# Minibinder mutations against Campylobacter MetN 2

The target was the methionine import ATP-binding protein MetN 2 from Campylobacter.

Target sequence: MLEVKNVDKFYDFKEHINKKTEKIQVLYDINFSLENGDNLAILGVSGSGKSTLANLLSAVEKPTNGEILLNGESRNLNKKISLIMQTQKLCLNPTLRIKTSINLLKKYLHLKFSDNDVKNLFETLNLNQKILQKFPHEISGGEASRIGILKALLIKPDILICDEITAGLDEENKNSVLNVLKKLKQSIIFITHDLEAAKEISKNVLILEKGKRVFFGKFSKLQNSEILDKFSQD

Starting binder: MDEKLKKKVEKAAKKRGYSPDQSEAFYLDFGLEFLEDDPSLLSSFLINGGSRKEFYRLMSQNSDFFLEKLD

Structure prediction before any mutation:
């Protein structure tokens, strides 16, 4: 079980003239939990703190106050929770074939997966094996997002955080990504402002507004709620 | 993004013989060097492409750490 307890996050804001520093709070007393095998949608508009929360969960950053525990432990979150960033096609190093990017992951993280493990994940993610020999400019945005999922899965995490990974994709590529996410055994934390995509991935939702939790629970508890109006556009 | 830090990174790239058009190779090598002792940042870097974009994202969130390593 993932537990987020009394989490605050501050950033320093520095003056352009002197070393005058002030703290700006981005997350305010965030509390929620996620049971093993369950999914969670995180909804929020730009500036709500969603990406900051993703960074804390994946241990890219540390909370200022509070704690994040997976099965009672705060250690090794980086091995158990993987973060997949939006716009994967633009994140991929353009000088590397997809196979090279995967091999670097294996080498530098000391992973013990085989070529057959990679082949099986390609099949699970509905990806053509020929992509291994391609550069990022030769694949679609939806294929790039599924490659990001593949690399994260090779680490064998308990939780995948997908931070706006369907943003900017056309309907066909978006559906390809959503369909493969629904088949995964891992718990999915799906961060988006797309209400329909969020409902497709998860029964549970956390709604962030200006760094605060304004709702946590099931989507079914929000039927006919005005709280969702800002996310139901288009 | 801190323009001072960006200029320091670009200067380090030229000093290592990278051209502006080949800066992605520099960011891969530099990212691997800078992040080798931080498993959380290294994992994020490699999952998300090992690219200039991911290097700058991590740098913007950890600017004091990166500034010290560039000096």
């Amino acid at each position: 079980m993932l537990e987020v307890k009394n989490v605050d996050k501050f950033y320093d804001f520095k003056e352009h003239i002197n070393k005058k520093t002030e703290k700006i709070q981005v997350l305010y007393d965030i509390n929620f939990s996620l049971e093993n095998g369950d999914n969670l949608a995180i909804l929020g508009v730009s500036g709500s703190g969603k990406s900051t929360l993703a960074n804390l969960l994946s241990a890219v950053e540390k909370p200022t106050n509070g704690e994040i525990l997976l099965n009672g432990e705060s250690r090794n979150l980086n091995k158990k929770i993987s973060l997949i960033m939006q716009t994967q096609k633009l994140c991929l190093n353009p000088t590397l074939r997809i196979k090279t990017s995967i091999n670097l992951l294996k080498k530098y993280l000391h992973l013990k997966f085989s070529d057959n493990d990679v082949k099986n994940l390609f099949e699970t993610l509905n990806l053509n094996q020929k992509i291994l020999q391609k550069f990022p400019h030769e694949i679609s945005g939806g294929e790039a997002s599924r490659i990001g999922i593949l690399k994260a899965l090779l680490i064998k995490p308990d939780i995948l955080i997908c931070d706006e990974i369907t943003a900017g994709l056309d309907e066909e590529n978006k559906n390809s990504v959503l369909n493969v996410l629904k088949k995964l055994k891992q718990s999915i934390i799906f961060i988006t402002h797309d209400l329909e995509a969020a409902k497709e991935i998860s029964k549970n939702v956390l709604i962030l507004e200006k760094g605060k939790r304004v709702f946590f629970g099931k989507f079914s508890k929000l039927q006919n709620s005005e709280i969702l109006d800002k996310f139901s556009q288009d | 993004m801190d323009e001072k830090l960006k200029k320091k990174v670009e200067k380090a790239a030229k000093k290592r013989g990278y051209s502006p058009d080949q800066s992605e190779a520099f960011y891969l090598d530099f990212g691997l060097e800078f992040l080798e002792d931080d498993p959380s940042l290294l994992s994020s870097f490699l999952i998300n492409g090992g690219s200039r974009k991911e290097f700058y994202r991590l740098m913007s969130q950890n600017s004091d750490f990166f500034l010290e390593k560039l000096d």

Every structure and binding outcome here came from prediction, and nothing was measured.

## Round 1

With p.Pro39Glu + p.Ser51Asn, predicted affinity was lower than for the starting design, which remained the current lead. Glu39 formed a salt bridge with target Lys79. However, binder Ser51 had hydrogen-bonded to the backbone of target Cys91 and rested against Asn93, whereas Asn51 only grazed Met85, Leu90 and Cys91. Binder Glu24 and Lys53 also lost contacts with this region, which may have outweighed the new ion pair.

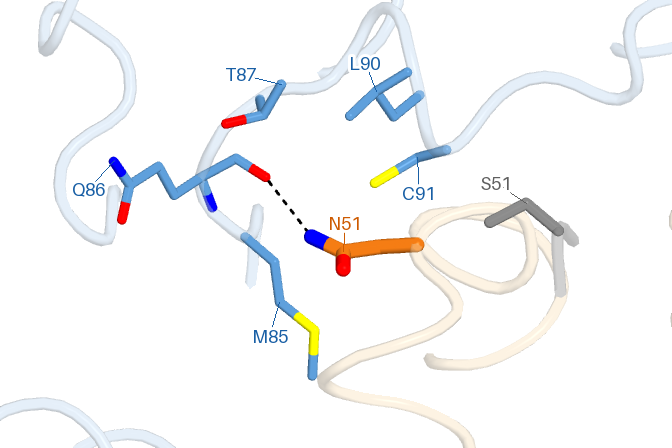
The p.Ser51Asn site near target Met85, Leu90 and Cys91, with the old binder overlaid on the new pose (old side chain gray, new orange, target residues blue). The close-ups each come from a single predicted structure, whose polar contacts are dashed; the description keeps to bonds found in a majority of the models.

## Round 2

The combination p.Leu32Pro + p.Leu42Ile + p.Leu46Gln was far inferior by the computed score and could not be placed reliably on the target. The three leucines had covered target Leu105, Tyr108 and Leu109. Proline can break a helix and glutamine is poorly suited to a greasy surface, so either could have contributed.

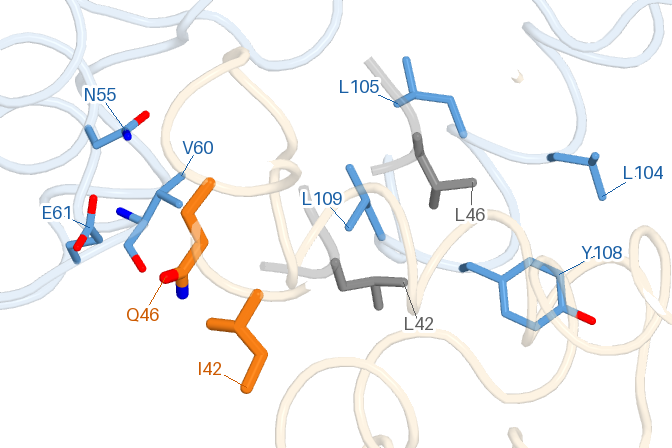
The p.Leu46Gln and p.Leu42Ile sites near target Leu105, Tyr108 and Leu109, overlaid on the earlier pose.

## Round 3

On its own, p.Pro39Asp gave much lower predicted affinity and no dependable binding mode. Binder Pro39 had only brushed target Asn78, so contacts did not explain the drop. Its rigid ring may have helped shape helix 3.

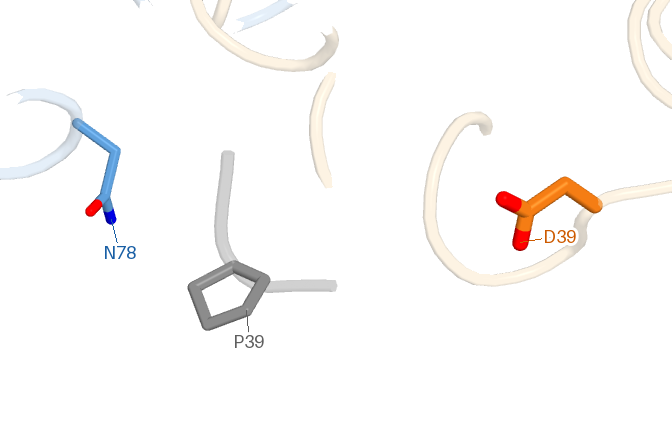
The p.Pro39Asp site beside target Asn78, overlaid on the earlier pose.

## Round 4

Predicted affinity was higher with p.Ala25Ile, and this variant became the current lead. Ala25, in binder helix 2, had made no consistent target contact, but the longer isoleucine reached target Thr95. Binder Leu46 also picked up target Leu104. The extra nonpolar contact probably accounted for the gain.

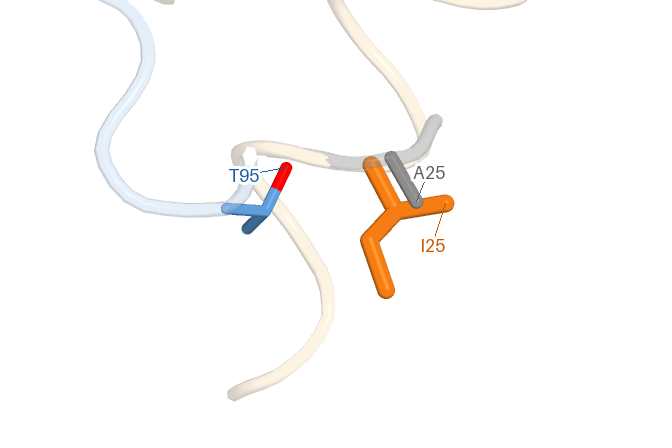
The p.Ala25Ile site beside target Thr95.

## Round 5

The pair p.Phe30Leu + p.Gln61Lys proved superior by the computed score and was carried forward. Neither residue at binder position 30 touched the target consistently. In helix 4, Gln61 had hydrogen-bonded to target Tyr11, while Lys61 lay against that ring and stayed beside target Glu61. A positive charge near the glutamate may have helped, although no salt bridge appeared and neither mutation was tested alone.

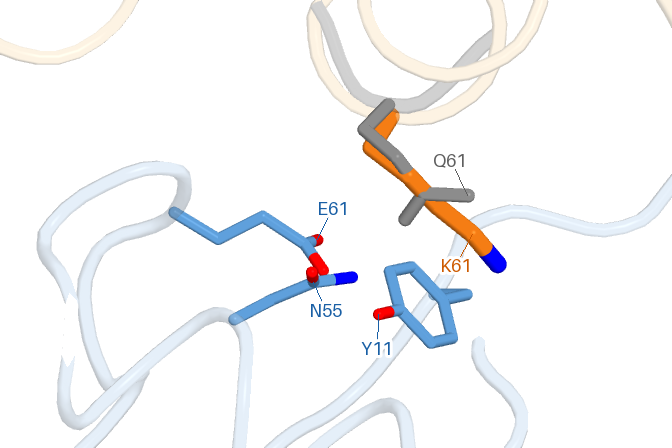
The p.Gln61Lys site with target Tyr11, Asn55 and Glu61.

## Round 6

For p.Leu28Asn + p.Ile47Trp + p.Glu54Lys, predicted affinity was far lower, and the pose was uncertain. Binder Leu28 had sat against target Leu96 and Leu104, and binder Ile47 against Ala152 and Ile155. Glu54 had hardly reached the target. Polar asparagine or bulky tryptophan could each have spoiled a hydrophobic fit.

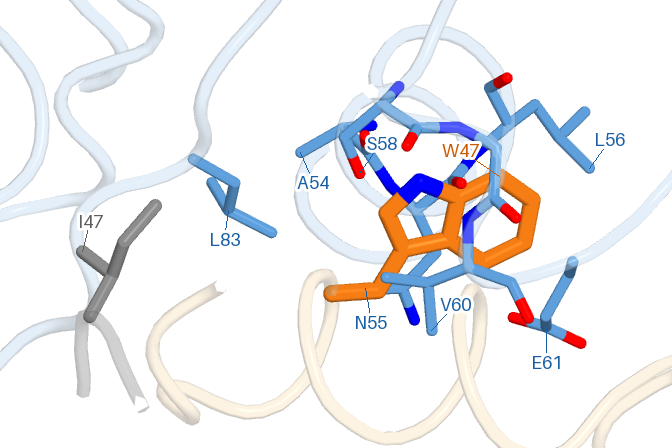
The p.Ile47Trp site near target Leu56, Val60 and Leu83, overlaid on the earlier pose.

## Round 7

The variant p.Ser51Asn + p.Leu58Ile was markedly inferior to the current lead by the computed score. Asn51 kept the hydrogen bond to the target Cys91 backbone but lost serine's contact with Asn93, and Ile58 no longer reached target Val60. Binder Ser40 gained target Asn78, while binder Lys53 lost Cys91, as in round 1. The two Asn51 variants suggested that this loop preferred the smaller serine, though both carried a second mutation.

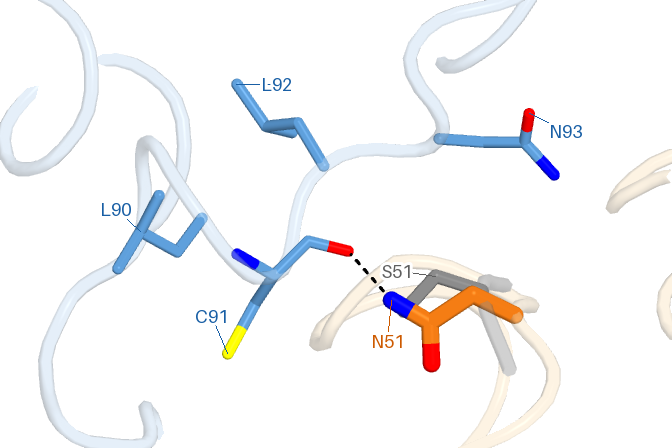
The p.Ser51Asn site with target Leu90, Cys91, Leu92 and Asn93.

## Round 8

Introducing p.Glu24Lys + p.Leu32Phe left predicted affinity much lower, with no trustworthy pose. Binder Glu24 had lain against target Pro94 and hydrogen-bonded through its backbone to Asn93, a bond lysine could in principle retain. Leu32 had met target Tyr108. Either the charge reversal or the larger ring might have unsettled helix 2.

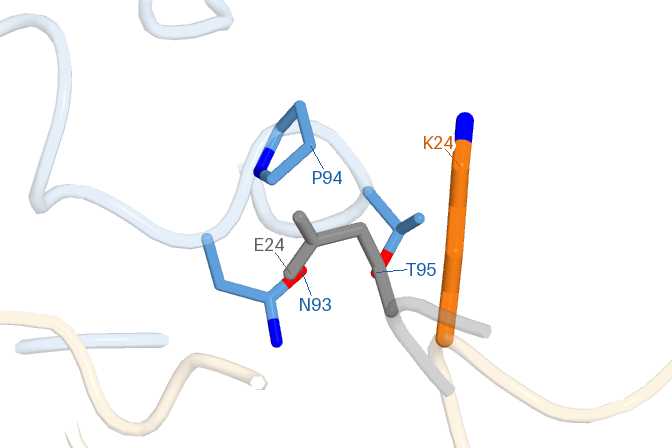
The p.Glu24Lys site with target Asn93, Pro94 and Thr95.

## Round 9

The mutations p.Leu32Val + p.Leu42Ile made the design far inferior by the computed score. Val32 still met target Tyr108, but Ile42 kept only Leu109 and gave up Tyr108. Binder Leu46 gained Tyr108 and lost Leu104, and binder Leu28 lost target Leu96. Both new side chains branch close to the backbone, which may have shifted the helices on this patch.

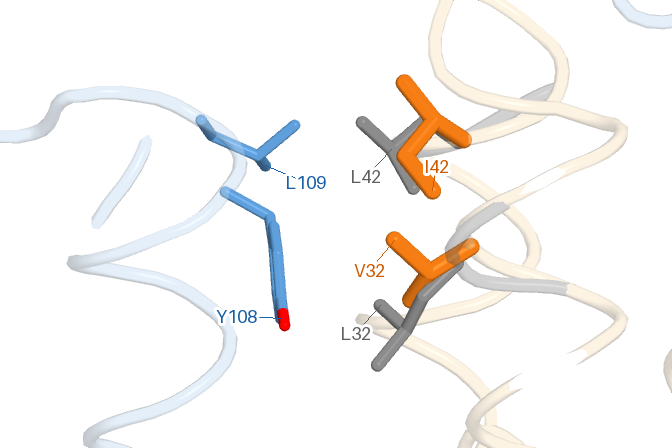
The p.Leu42Ile and p.Leu32Val sites with target Tyr108 and Leu109.

## Round 10

Predicted affinity came out lower for p.Leu46Ile. Like the leucine, Ile46 touched target Leu104 and Leu105 and hydrogen-bonded through its backbone to Lys151, and it added Tyr108 and Leu109. Binder Leu28, however, lost target Leu104. Shape seemed to matter more here than the breadth of contact.

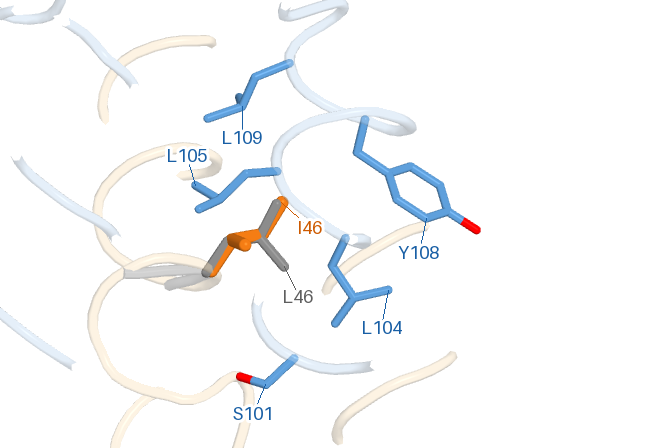
The p.Leu46Ile site with target Leu104, Leu105, Tyr108 and Leu109.

## Round 11

With p.Leu32Trp + p.Asn48Phe, predicted affinity was far lower and the binder's placement became unreliable. Binder Asn48 had hydrogen-bonded to target Gln88 and to the backbone of Leu83 and Met85. A phenylalanine side chain cannot make such bonds, and tryptophan may also have crowded target Tyr108.

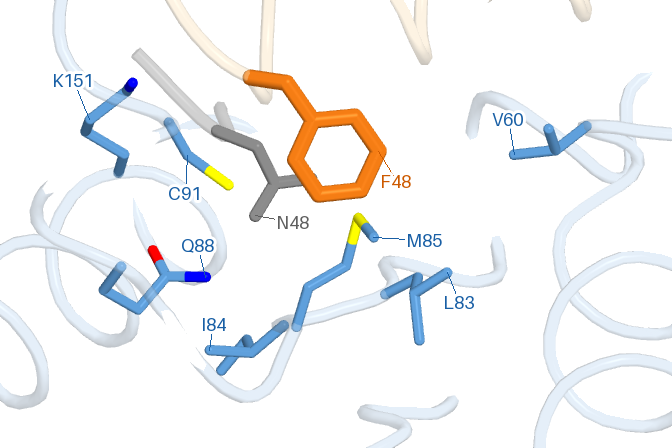
The p.Asn48Phe site with target Leu83, Met85 and Gln88.

## Round 12

The pair p.Ser43Thr + p.Gly50Val was heavily inferior by the computed score, yielding no convincing complex. Binder Ser43 had touched target Leu109, and the Gly50 backbone had hydrogen-bonded to target Asn93. Valine may have prevented a loop shape that glycine allowed, or threonine's extra methyl may not have fitted.

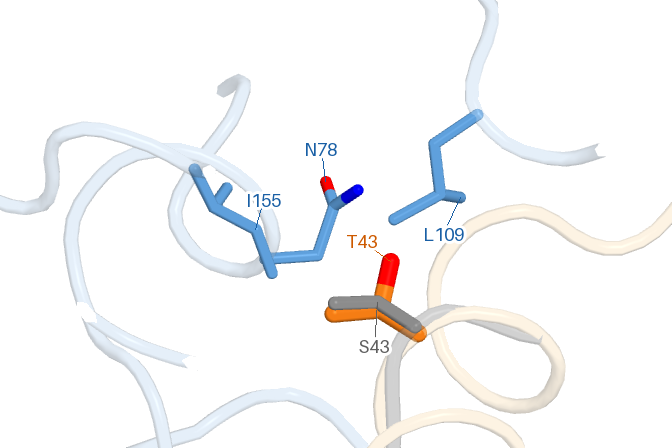
The p.Ser43Thr site with target Asn78, Leu109 and Ile155.

## Round 13

For p.Leu42Ile + p.Ser44Thr + p.Leu46Ala, predicted affinity was much lower, and the pose was doubtful. Binder Leu42 and Leu46 had spanned target Leu104, Leu105, Tyr108 and Leu109, while Ser44 had only skimmed Val60. Alanine probably left part of that surface uncovered, and the two branched replacements may have strained helix 3.

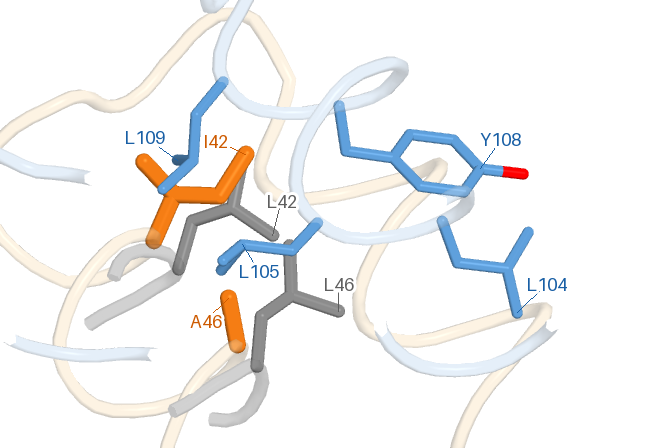
The p.Leu46Ala and p.Leu42Ile sites with target Leu104, Leu105, Tyr108 and Leu109.

## Round 14

The variant p.Asp21Ser + p.Glu54Val had higher predicted affinity and became the current lead. Binder position 21 made no lasting target contact before or after. Glu54 had scarcely touched target Met85, but Val54 nestled against Met85 and Cys91, a plausible match for their sulfur-containing side chains. Binder Ser51 added packing with Cys91, and Lys53 with Leu90. These gains may have offset binder Leu46 losing target Leu104 and its bond to Lys151, and binder Arg57 losing its bond to Asn55. The two mutations were not separated.

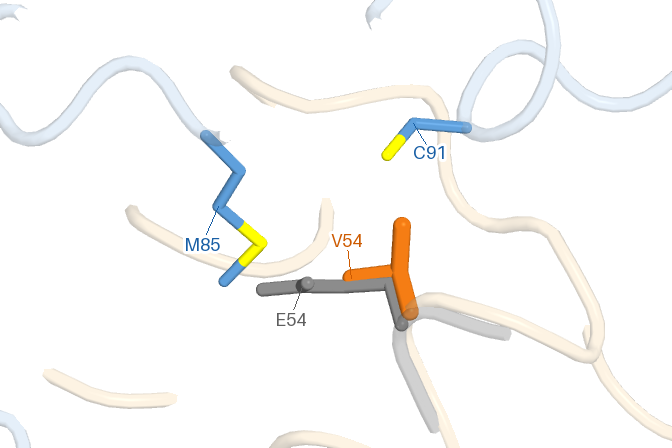
The p.Glu54Val site with target Met85 and Cys91.

## Round 15

The combination p.Ala12Ile + p.Asp38Asn + p.Lys53Glu was superior by the computed score and was kept. Binder positions 12 and 38 stayed without regular target contacts. Lys53 had rested on target Leu90 and Cys91, whereas Glu53 only brushed Leu90. Binder Arg57 lost target Met85, and binder Lys61 lost Tyr11. The contacts did not explain the improvement.

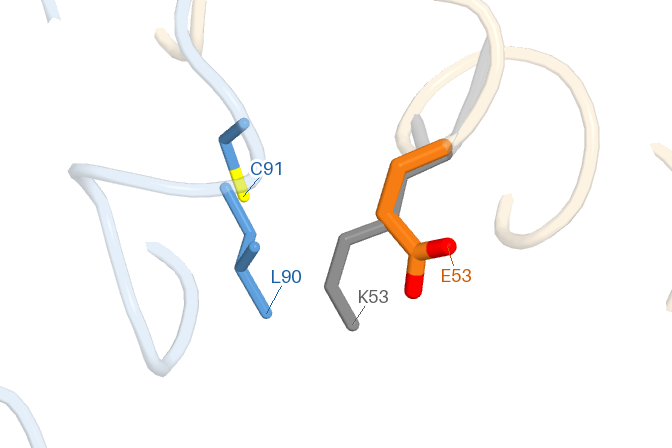
The p.Lys53Glu site with target Leu90 and Cys91.

## Final design

The round 15 variant was the best overall, with a confidently modelled interface and far higher predicted affinity than the start. It carried p.Ala12Ile + p.Asp21Ser + p.Ala25Ile + p.Phe30Leu + p.Asp38Asn + p.Lys53Glu + p.Glu54Val + p.Gln61Lys.

Final binder: MDEKLKKKVEKIAKKRGYSPSQSEIFYLDLGLEFLEDNPSLLSSFLINGGSREVFYRLMSKNSDFFLEKLD

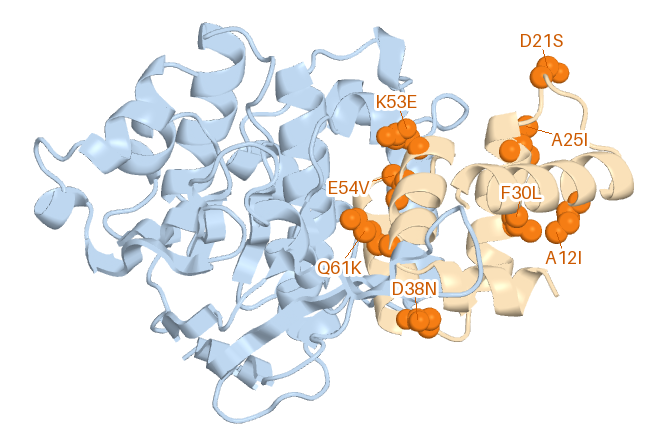
The whole final complex, with the target pale blue, the binder pale orange and side chains that differ from the start as orange spheres.

## What the target wants

The predictions favored leucines at binder positions 28, 32, 42 and 46, covering target Leu96, Leu104, Leu105, Tyr108 and Leu109, with Ile47 against target Ala152 and Ile155. They also favored a small, polar stretch from binder Asn48 to Ser51. Asn48 hydrogen-bonded to target Leu83, Met85 and Gln88, the two glycine backbones to Asn93, and Ser51 to Cys91.

At the edges, the preferred designs had nonpolar Val54 against target Met85 and Cys91, and Lys61 beside target Glu61. Isoleucine at binder position 25 was the only isolated mutation to raise predicted affinity, although its contact with target Thr95 did not persist in the final model.

The predictions argued against p.Pro39Asp and p.Leu46Ile, each tested alone. On evidence from combinations only, they also disfavored reshaping the other central hydrophobic residues, even conservatively, or enlarging binder Asn48, Gly50 or Ser51.